The target is a DUF488 family protein from Eubacteriales.

Target sequence: MKNKISGKVYTASVSRIKELAEFCAEIWLITRAGKDIAGTIRVRGLSPGPALYQDYLEKWKDADPERWWPQYQARFKEELKQPEKRAALHRLWLLLREGKNVALVCFCPDYRYCHRTIVGDLLREKGVAVEEMSPLADRKERKSGEFFIQEAFNFGL

Starting minibinder sequence: SVPLSPINQQLLKEYEEQYGGGSPAWRIFYRLLQVMEQANQEEDEEKVQALEQEKAQLNEQLAQEEAEQEQQQAAAA

Computed backbone of the complex, before any changes:
Amino acid sequence: MKNKISGKVYTASVSRIKELAEFCAEIWLITRAGKDIAGTIRVRGLSPGPALYQDYLEKWKDADPERWWPQYQARFKEELKQPEKRAALHRLWLLLREGKNVALVCFCPDYRYCHRTIVGDLLREKGVAVEEMSPLADRKERKSGEFFIQEAFNFGL
Amino acid sequence: SVPLSPINQQLLKEYEEQYGGGSPAWRIFYRLLQVMEQANQEEDEEKVQALEQEKAQLNEQLAQEEAEQEQQQAAAA
């Protein structure tokens, strides 16, 4: 009964904020750095922690994500056990229990290698409806390396 | 201290049901929520770094306090 969740979560890039505002009660900017964006609430608690973010900047952003993503994912999942991140997830849970839709947005060009997807997958495991709004998620097949590499090159993390 | 947002007040109430109002864990959690709200609104990089350092200390203290309370509860069962 009290575990029934009627609100949905959307994961997306910041480019979709105007569209998301039409049907989401809150849009959470889950980035560690960067300027605030109108219409969003920054939730640093769901961004990678300073140490993980620094390692990404220094070691991984210019490398093949298949080589570093497993380590990044494992470390971020461990971060999700911290009281701060559990509090942020619990706050999200309260909104969803009230039937509110919430968007989680970041700058990442490829959702497959983004912490928003780690959070989204956790929420799906808990029975929450989660939809990724990336154009890449809408395609069944894509010439992946060429398009993905160009987008990653054009976006800093 | 700065009043918590309504949703974080609800979160604190649910925490209280689990760990007891006024307990050491409850007080650390209350402070953690305050710092999280503050950090989320701050744009000054130096101030964000200071708030993140405080959050790191609170995260560690709270995890320790929660583990101690859970151990005591398990021993009493």

Every structure and outcome here is a computed prediction, and none comes from a measurement.

## Step 1: Position 48

Q: What does V48->I, in the binder's third helix, do to the starting design?

A: It scores far below the starting design. V48 rests against target R44, whereas I48 has no lasting target contact. Binder E14 also loses its hydrogen bond and packing with target H90, and binder N40 its packing with target R42. These wider losses may matter more than the extra methyl group itself.

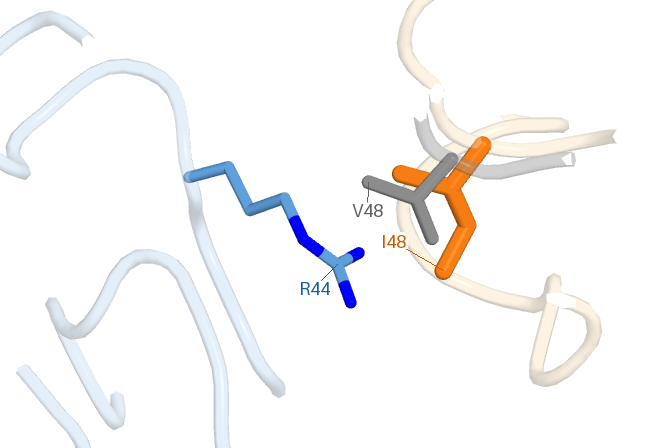
V48->I beside target R44, with the old side chain in gray, the new one in orange and the target in blue. The close-ups each come from a single predicted structure, whose polar contacts are dashed; the text goes by what most predictions agree on, which may be fewer bonds.

## Step 2: Position 62

Q: How does L62->Y in helix 3 compare with the parent sequence, which is still the starting design?

A: The variant is predicted to bind far more weakly. L62 makes a nonpolar contact with target P83, but with tyrosine the binder cannot be placed reliably. The larger, more rigid side chain may not fit against the proline.

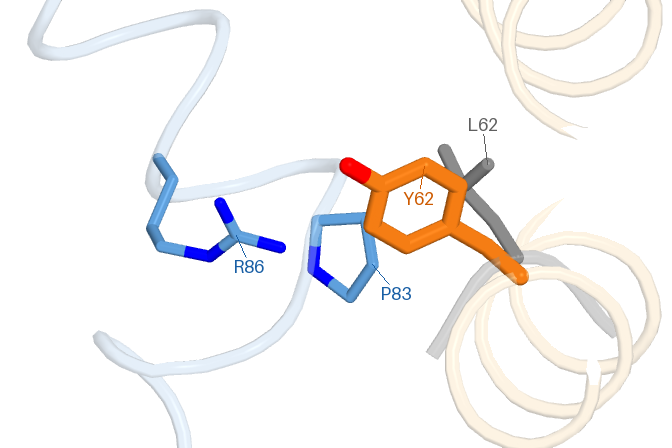
L62->Y overlaid on the parent's pose, with target P83 and R86.

## Step 3: Position 11

Q: What follows from L11->W in helix 1?

A: This substitution is computed to be strongly unfavorable. L11 nestles among A87, H90, R91 and L94 on a target helix, and no dependable binding arrangement emerges with tryptophan. Its double ring is probably too bulky for that space.

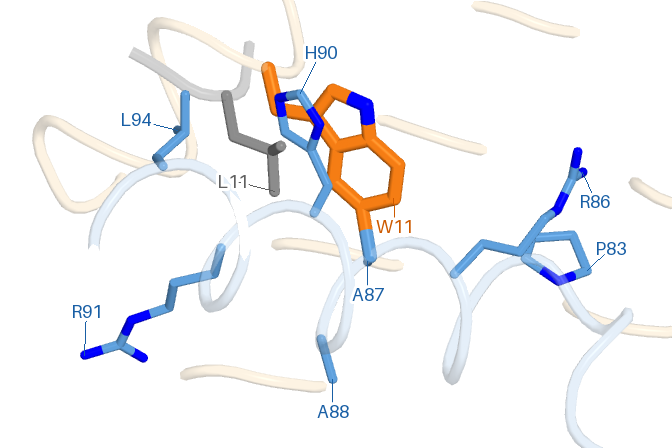
L11->W with target P83, R86, A87, A88, H90, R91 and L94.

## Step 4: Position 59

Q: N59->K adds a positive charge to helix 3. How does it fare?

A: The result is a much poorer predicted binder. N59 lies against target P83 and hydrogen-bonds to both the backbone and the side chain of target E84. With lysine, the binder's placement becomes uncertain. Although a nearby glutamate could attract it, the long lysine probably cannot reproduce the short amide's backbone bond.

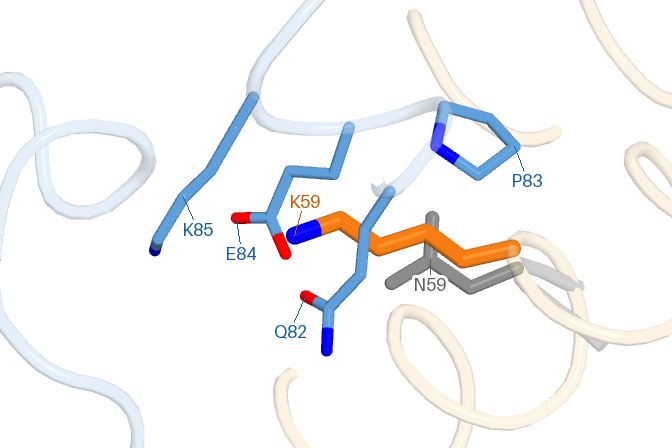
N59->K superimposed on the parent's pose, with target Q82, P83, E84 and K85.

## Step 5: Position 52

Q: What is the effect of E52->Y in helix 3?

A: It is predicted to diminish binding sharply. E52 forms a salt bridge with target R32, though it also sits near the like charge of target E84. Tyrosine removes both the attraction and the repulsion, and no convincing complex results. The lost salt bridge, the added bulk or both could be responsible.

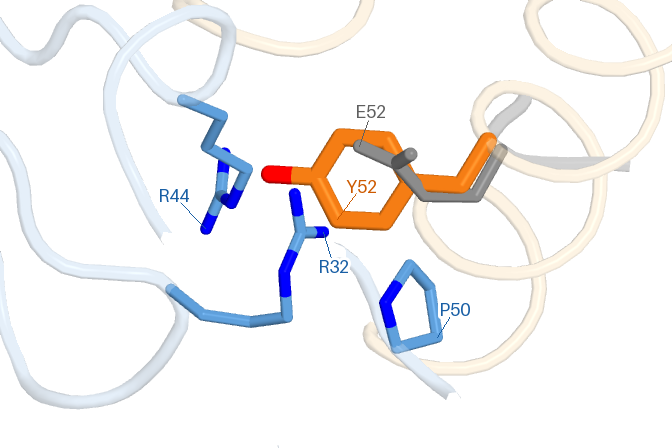
E52->Y overlaid on the parent's pose, with target R32, R44 and P50.

## Step 6: Position 55

Q: K55->I replaces a charged residue in helix 3 with a nonpolar one. What happens?

A: The variant is predicted to bind more tightly and becomes the parent sequence. K55 both packs against target E84 and forms a salt bridge with it, while I55 keeps only the packing. Binder N59 also loses its bond to the E84 side chain, and binder A63 its contact with target P83. These losses do not explain the gain, though isoleucine may cost less to bury than a flexible, charged lysine.

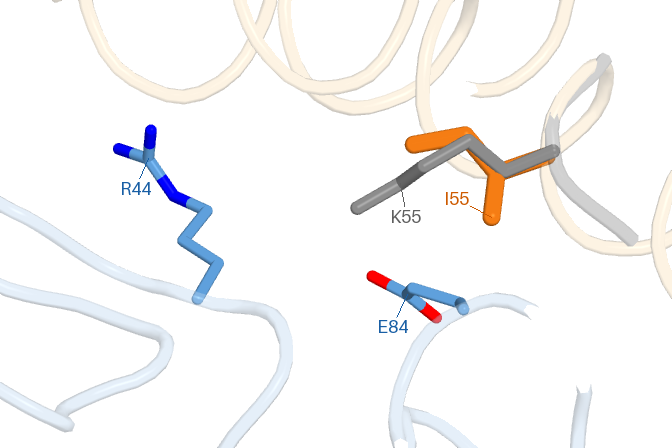
K55->I with target R44 and E84.

## Step 7: Position 52

Q: How does the new parent sequence respond to E52->D in helix 3?

A: The substitution is predicted to boost binding, and it is carried forward. In the parent, E52 lies along target R32 and pairs with its charge. D52 retains the salt bridge but packs against target P50 instead. Aspartate is one methylene shorter, so, taken with the tyrosine result, this suggests that a compact acid suits the site.

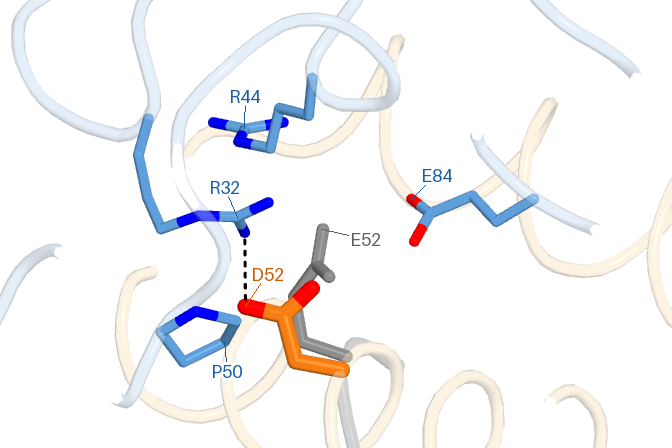
E52->D with target R32, R44, P50 and E84.

## Step 8: Position 73

Q: What does Q73->R do, near the end of helix 3?

A: It scores about level with the parent sequence and is not kept. Neither glutamine nor arginine holds a contact with the target, so the added charge appears to have no partner there.

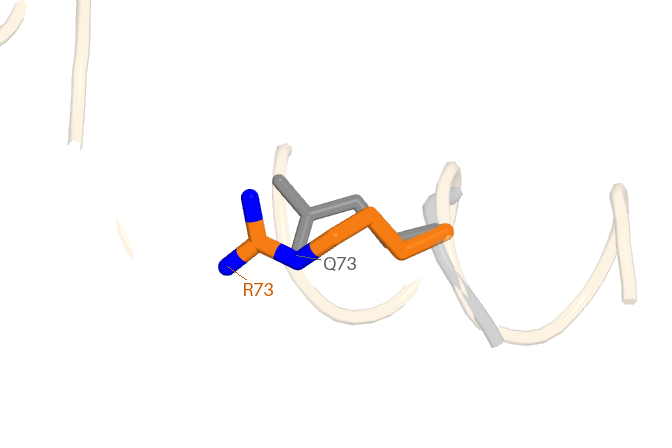
Q73->R, with no target residue near enough to draw.

## Step 9: Position 11

Q: L11->E places an acid in helix 1. What is the outcome?

A: This variant scores far below the parent sequence. Where leucine touches target A87, H90, R91 and L94, glutamate packs only against R91, and the binder shifts on the target. No salt bridge forms despite the neighboring arginine. A carboxylate is probably costly to bury where a hydrocarbon side chain fits.

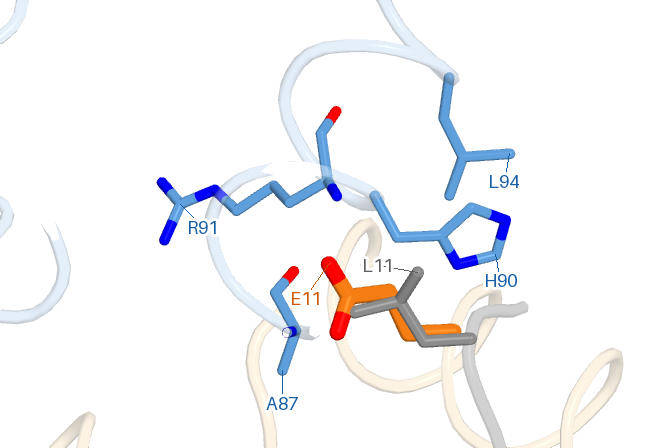
L11->E with target A87, H90, R91 and L94.

## Step 10: Position 11

Q: With I55 and D52 in the binder, how does L11->W in helix 1 fare?

A: It again gives a far poorer predicted binder. Leucine's packing with target A87, H90, R91 and L94 gives way to a complex with no reliable geometry. The same result in two backgrounds supports the idea that tryptophan is too large here.

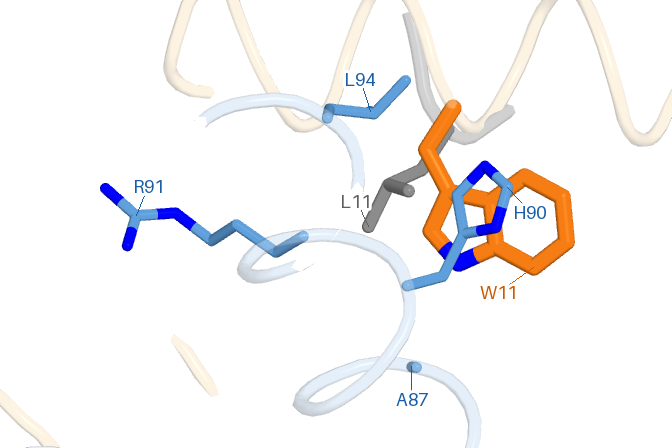
L11->W with target A87, H90, R91 and L94.

## Step 11: Position 48

Q: What does V48->I in helix 3 do in the current parent sequence?

A: Predicted binding is essentially unchanged, and valine stays. V48 leans on target R44, which I48 only grazes, and binder E43 loses its packing with target D36. That contact joins two acids, so it may be worth little. The contrast with step 1 suggests that a substitution's computed effect can depend on the surrounding sequence.

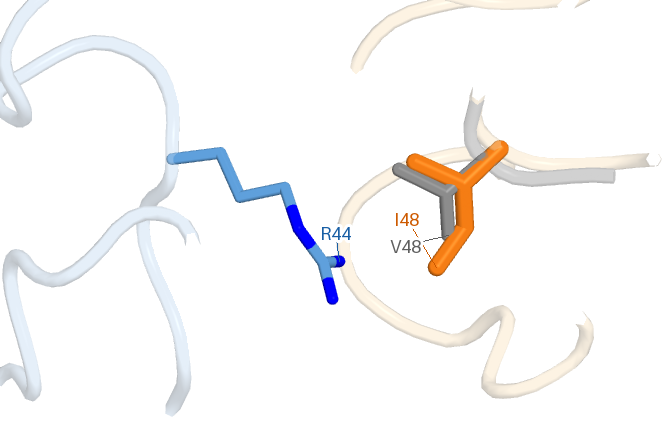
V48->I next to target R44.

## Step 12: Position 47

Q: K47->R exchanges one basic residue for another in helix 3. How does it compare?

A: The exchange is computed to be neutral and is not adopted. Although it adjoins binder V48 at the interface, position 47 makes no persistent target contact with either side chain.

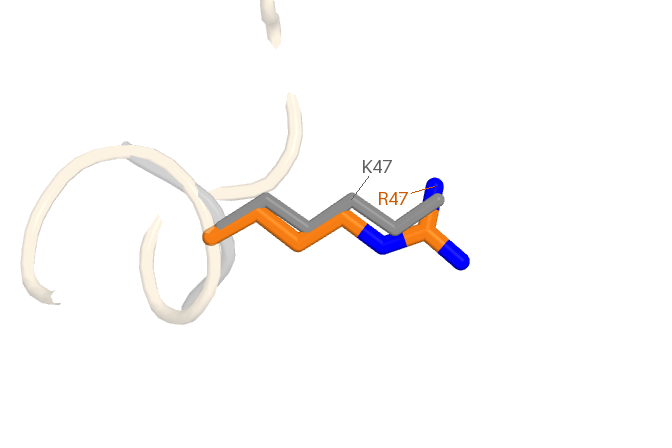
K47->R, with no target residue within drawing range.

## Step 13: Position 10

Q: What comes of Q10->F in helix 1?

A: The variant is predicted to bind more weakly. Both side chains touch target L94, but with phenylalanine, binder I7 loses its own contact with L94. Binder E14 also loses its packing with target H90 and its salt bridge to target R97. An aromatic ring is a reasonable partner for leucine, yet here it seems to disturb its neighbors' contacts.

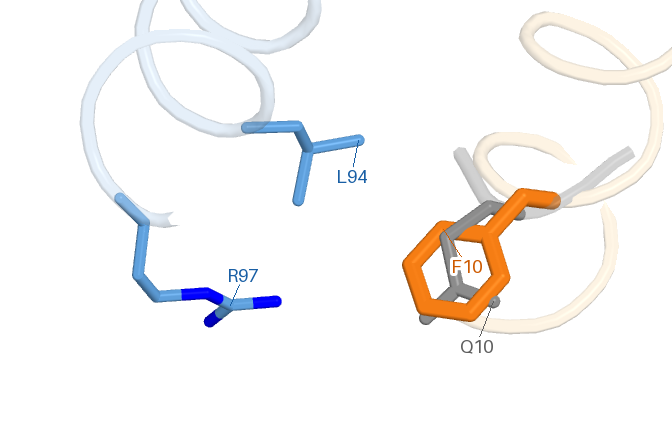
Q10->F with target L94 and R97.

## Step 14: Position 32

Q: How does L32->Y in helix 2 affect the design?

A: It is computed to be highly unfavorable. Binder L32 sits against target P83 and E84, and the tyrosine variant finds no well-defined place on the target. As at binder position 62, there may be too little room beside P83 for a ring tipped with a hydroxyl.

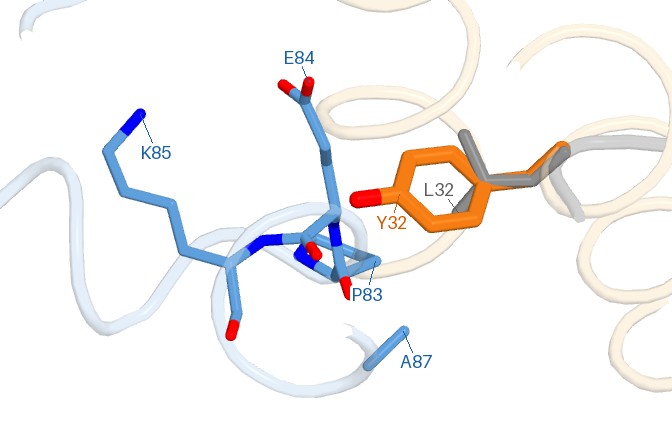
L32->Y laid over the parent's pose, with target P83, E84, K85 and A87.

## Step 15: Position 11

Q: What is the result of L11->V in helix 1?

A: The variant is a better predicted binder and becomes the parent sequence. V11 keeps leucine's contacts with target H90 and R91 but no longer reaches A87 or L94, so the contacts alone do not account for the gain. A smaller nonpolar side chain may let the helices settle together more comfortably, which would also fit the results for bulky tryptophan and charged glutamate.

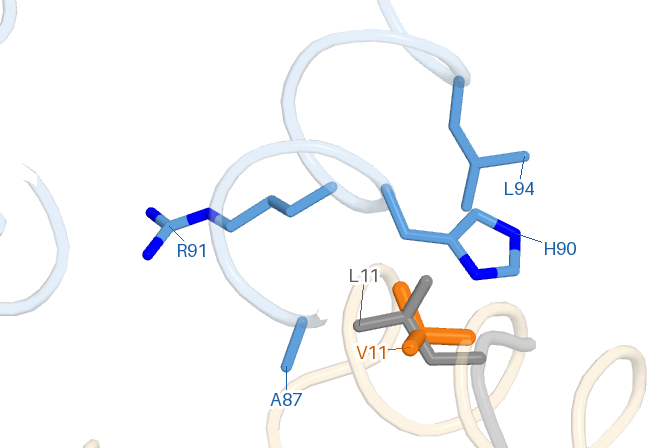
L11->V with target A87, H90, R91 and L94.

## Step 16: Position 71

Q: Q71->A shortens a side chain late in helix 3. What follows?

A: The design scores about the same, and the parent sequence stands. Neither residue engages the target in a lasting way. Alanine generally favors helices, but no benefit shows here.

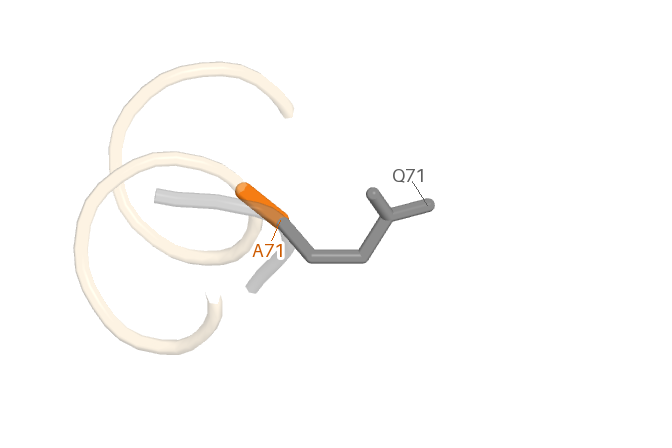
Q71->A, with no target residue close enough to show.

## Step 17: Position 48

Q: How does V48->I in helix 3 behave once the binder also carries V11?

A: It is predicted to bind about as tightly as the parent sequence and is not retained. This time isoleucine rests against target R44 just as valine does, and its extra methyl group appears to add nothing.

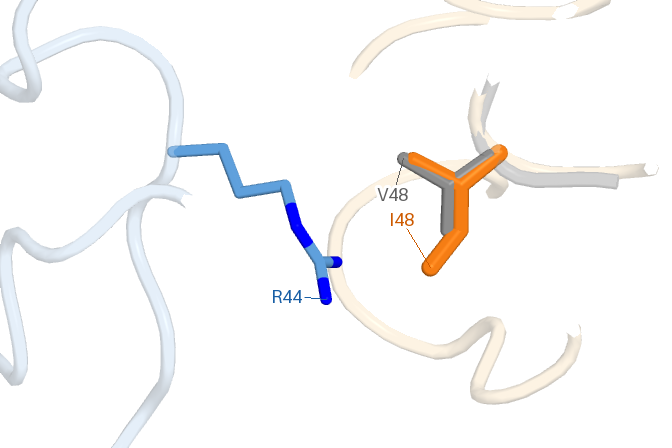
V48->I alongside target R44.

## Step 18: Position 60

Q: E60->A removes a negative charge from helix 3. What does that do?

A: Predicted binding holds steady, and E60 remains. Unlike the adjacent binder residue N59, neither E60 nor A60 keeps in contact with the target, which probably explains the indifference.

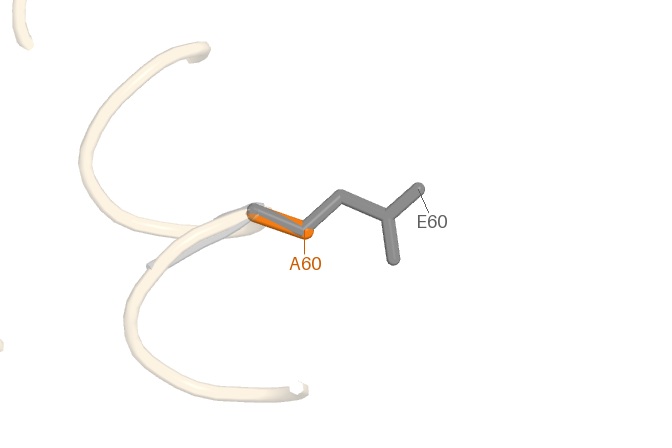
E60->A, with no target residue near enough to appear.

## The final design and what the predictions favor

The best design carries L11->V + E52->D + K55->I. It scores far above the starting design, and its interface is predicted with confidence.

Final sequence: SVPLSPINQQVLKEYEEQYGGGSPAWRIFYRLLQVMEQANQEEDEEKVQALDQEIAQLNEQLAQEEAEQEQQQAAAA

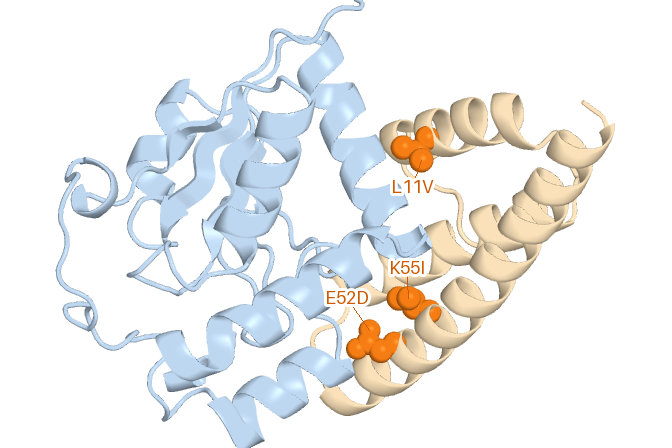
The whole final complex, with the target in pale blue, the binder in pale orange and the substituted side chains V11, D52 and I55 as orange spheres.

The predictions favor modestly sized nonpolar side chains along the target helix that includes P83 through R97. Binder V11 meets target H90 and R91, binder I55 meets target E84, and binder L32 and L62 both meet target P83. Binder I7, F29 and M36 extend this surface, although no step varies them.

Among polar contacts, the predictions favor a short acid at binder position 52, facing target R32, and asparagine over lysine at 59, bonded to the backbone of target E84. The modelled interface also includes salt bridges from binder E14 and E66 to target R97 and R86, respectively, and hydrogen bonds from binder N40 to the backbone of target R42 and R44. These too are untested by substitution.

The choices to avoid, on these predictions, are the aromatic residues tried at binder positions 10, 11, 32, 52 and 62, glutamate at 11 and lysine at 59. Valine suffices at 48, where isoleucine is neutral at best, and the substitutions at 47, 60, 71 and 73, which lack steady target contacts, make little difference. Overall, this target is predicted to prefer compact aliphatic packing supported by short, well-placed polar side chains.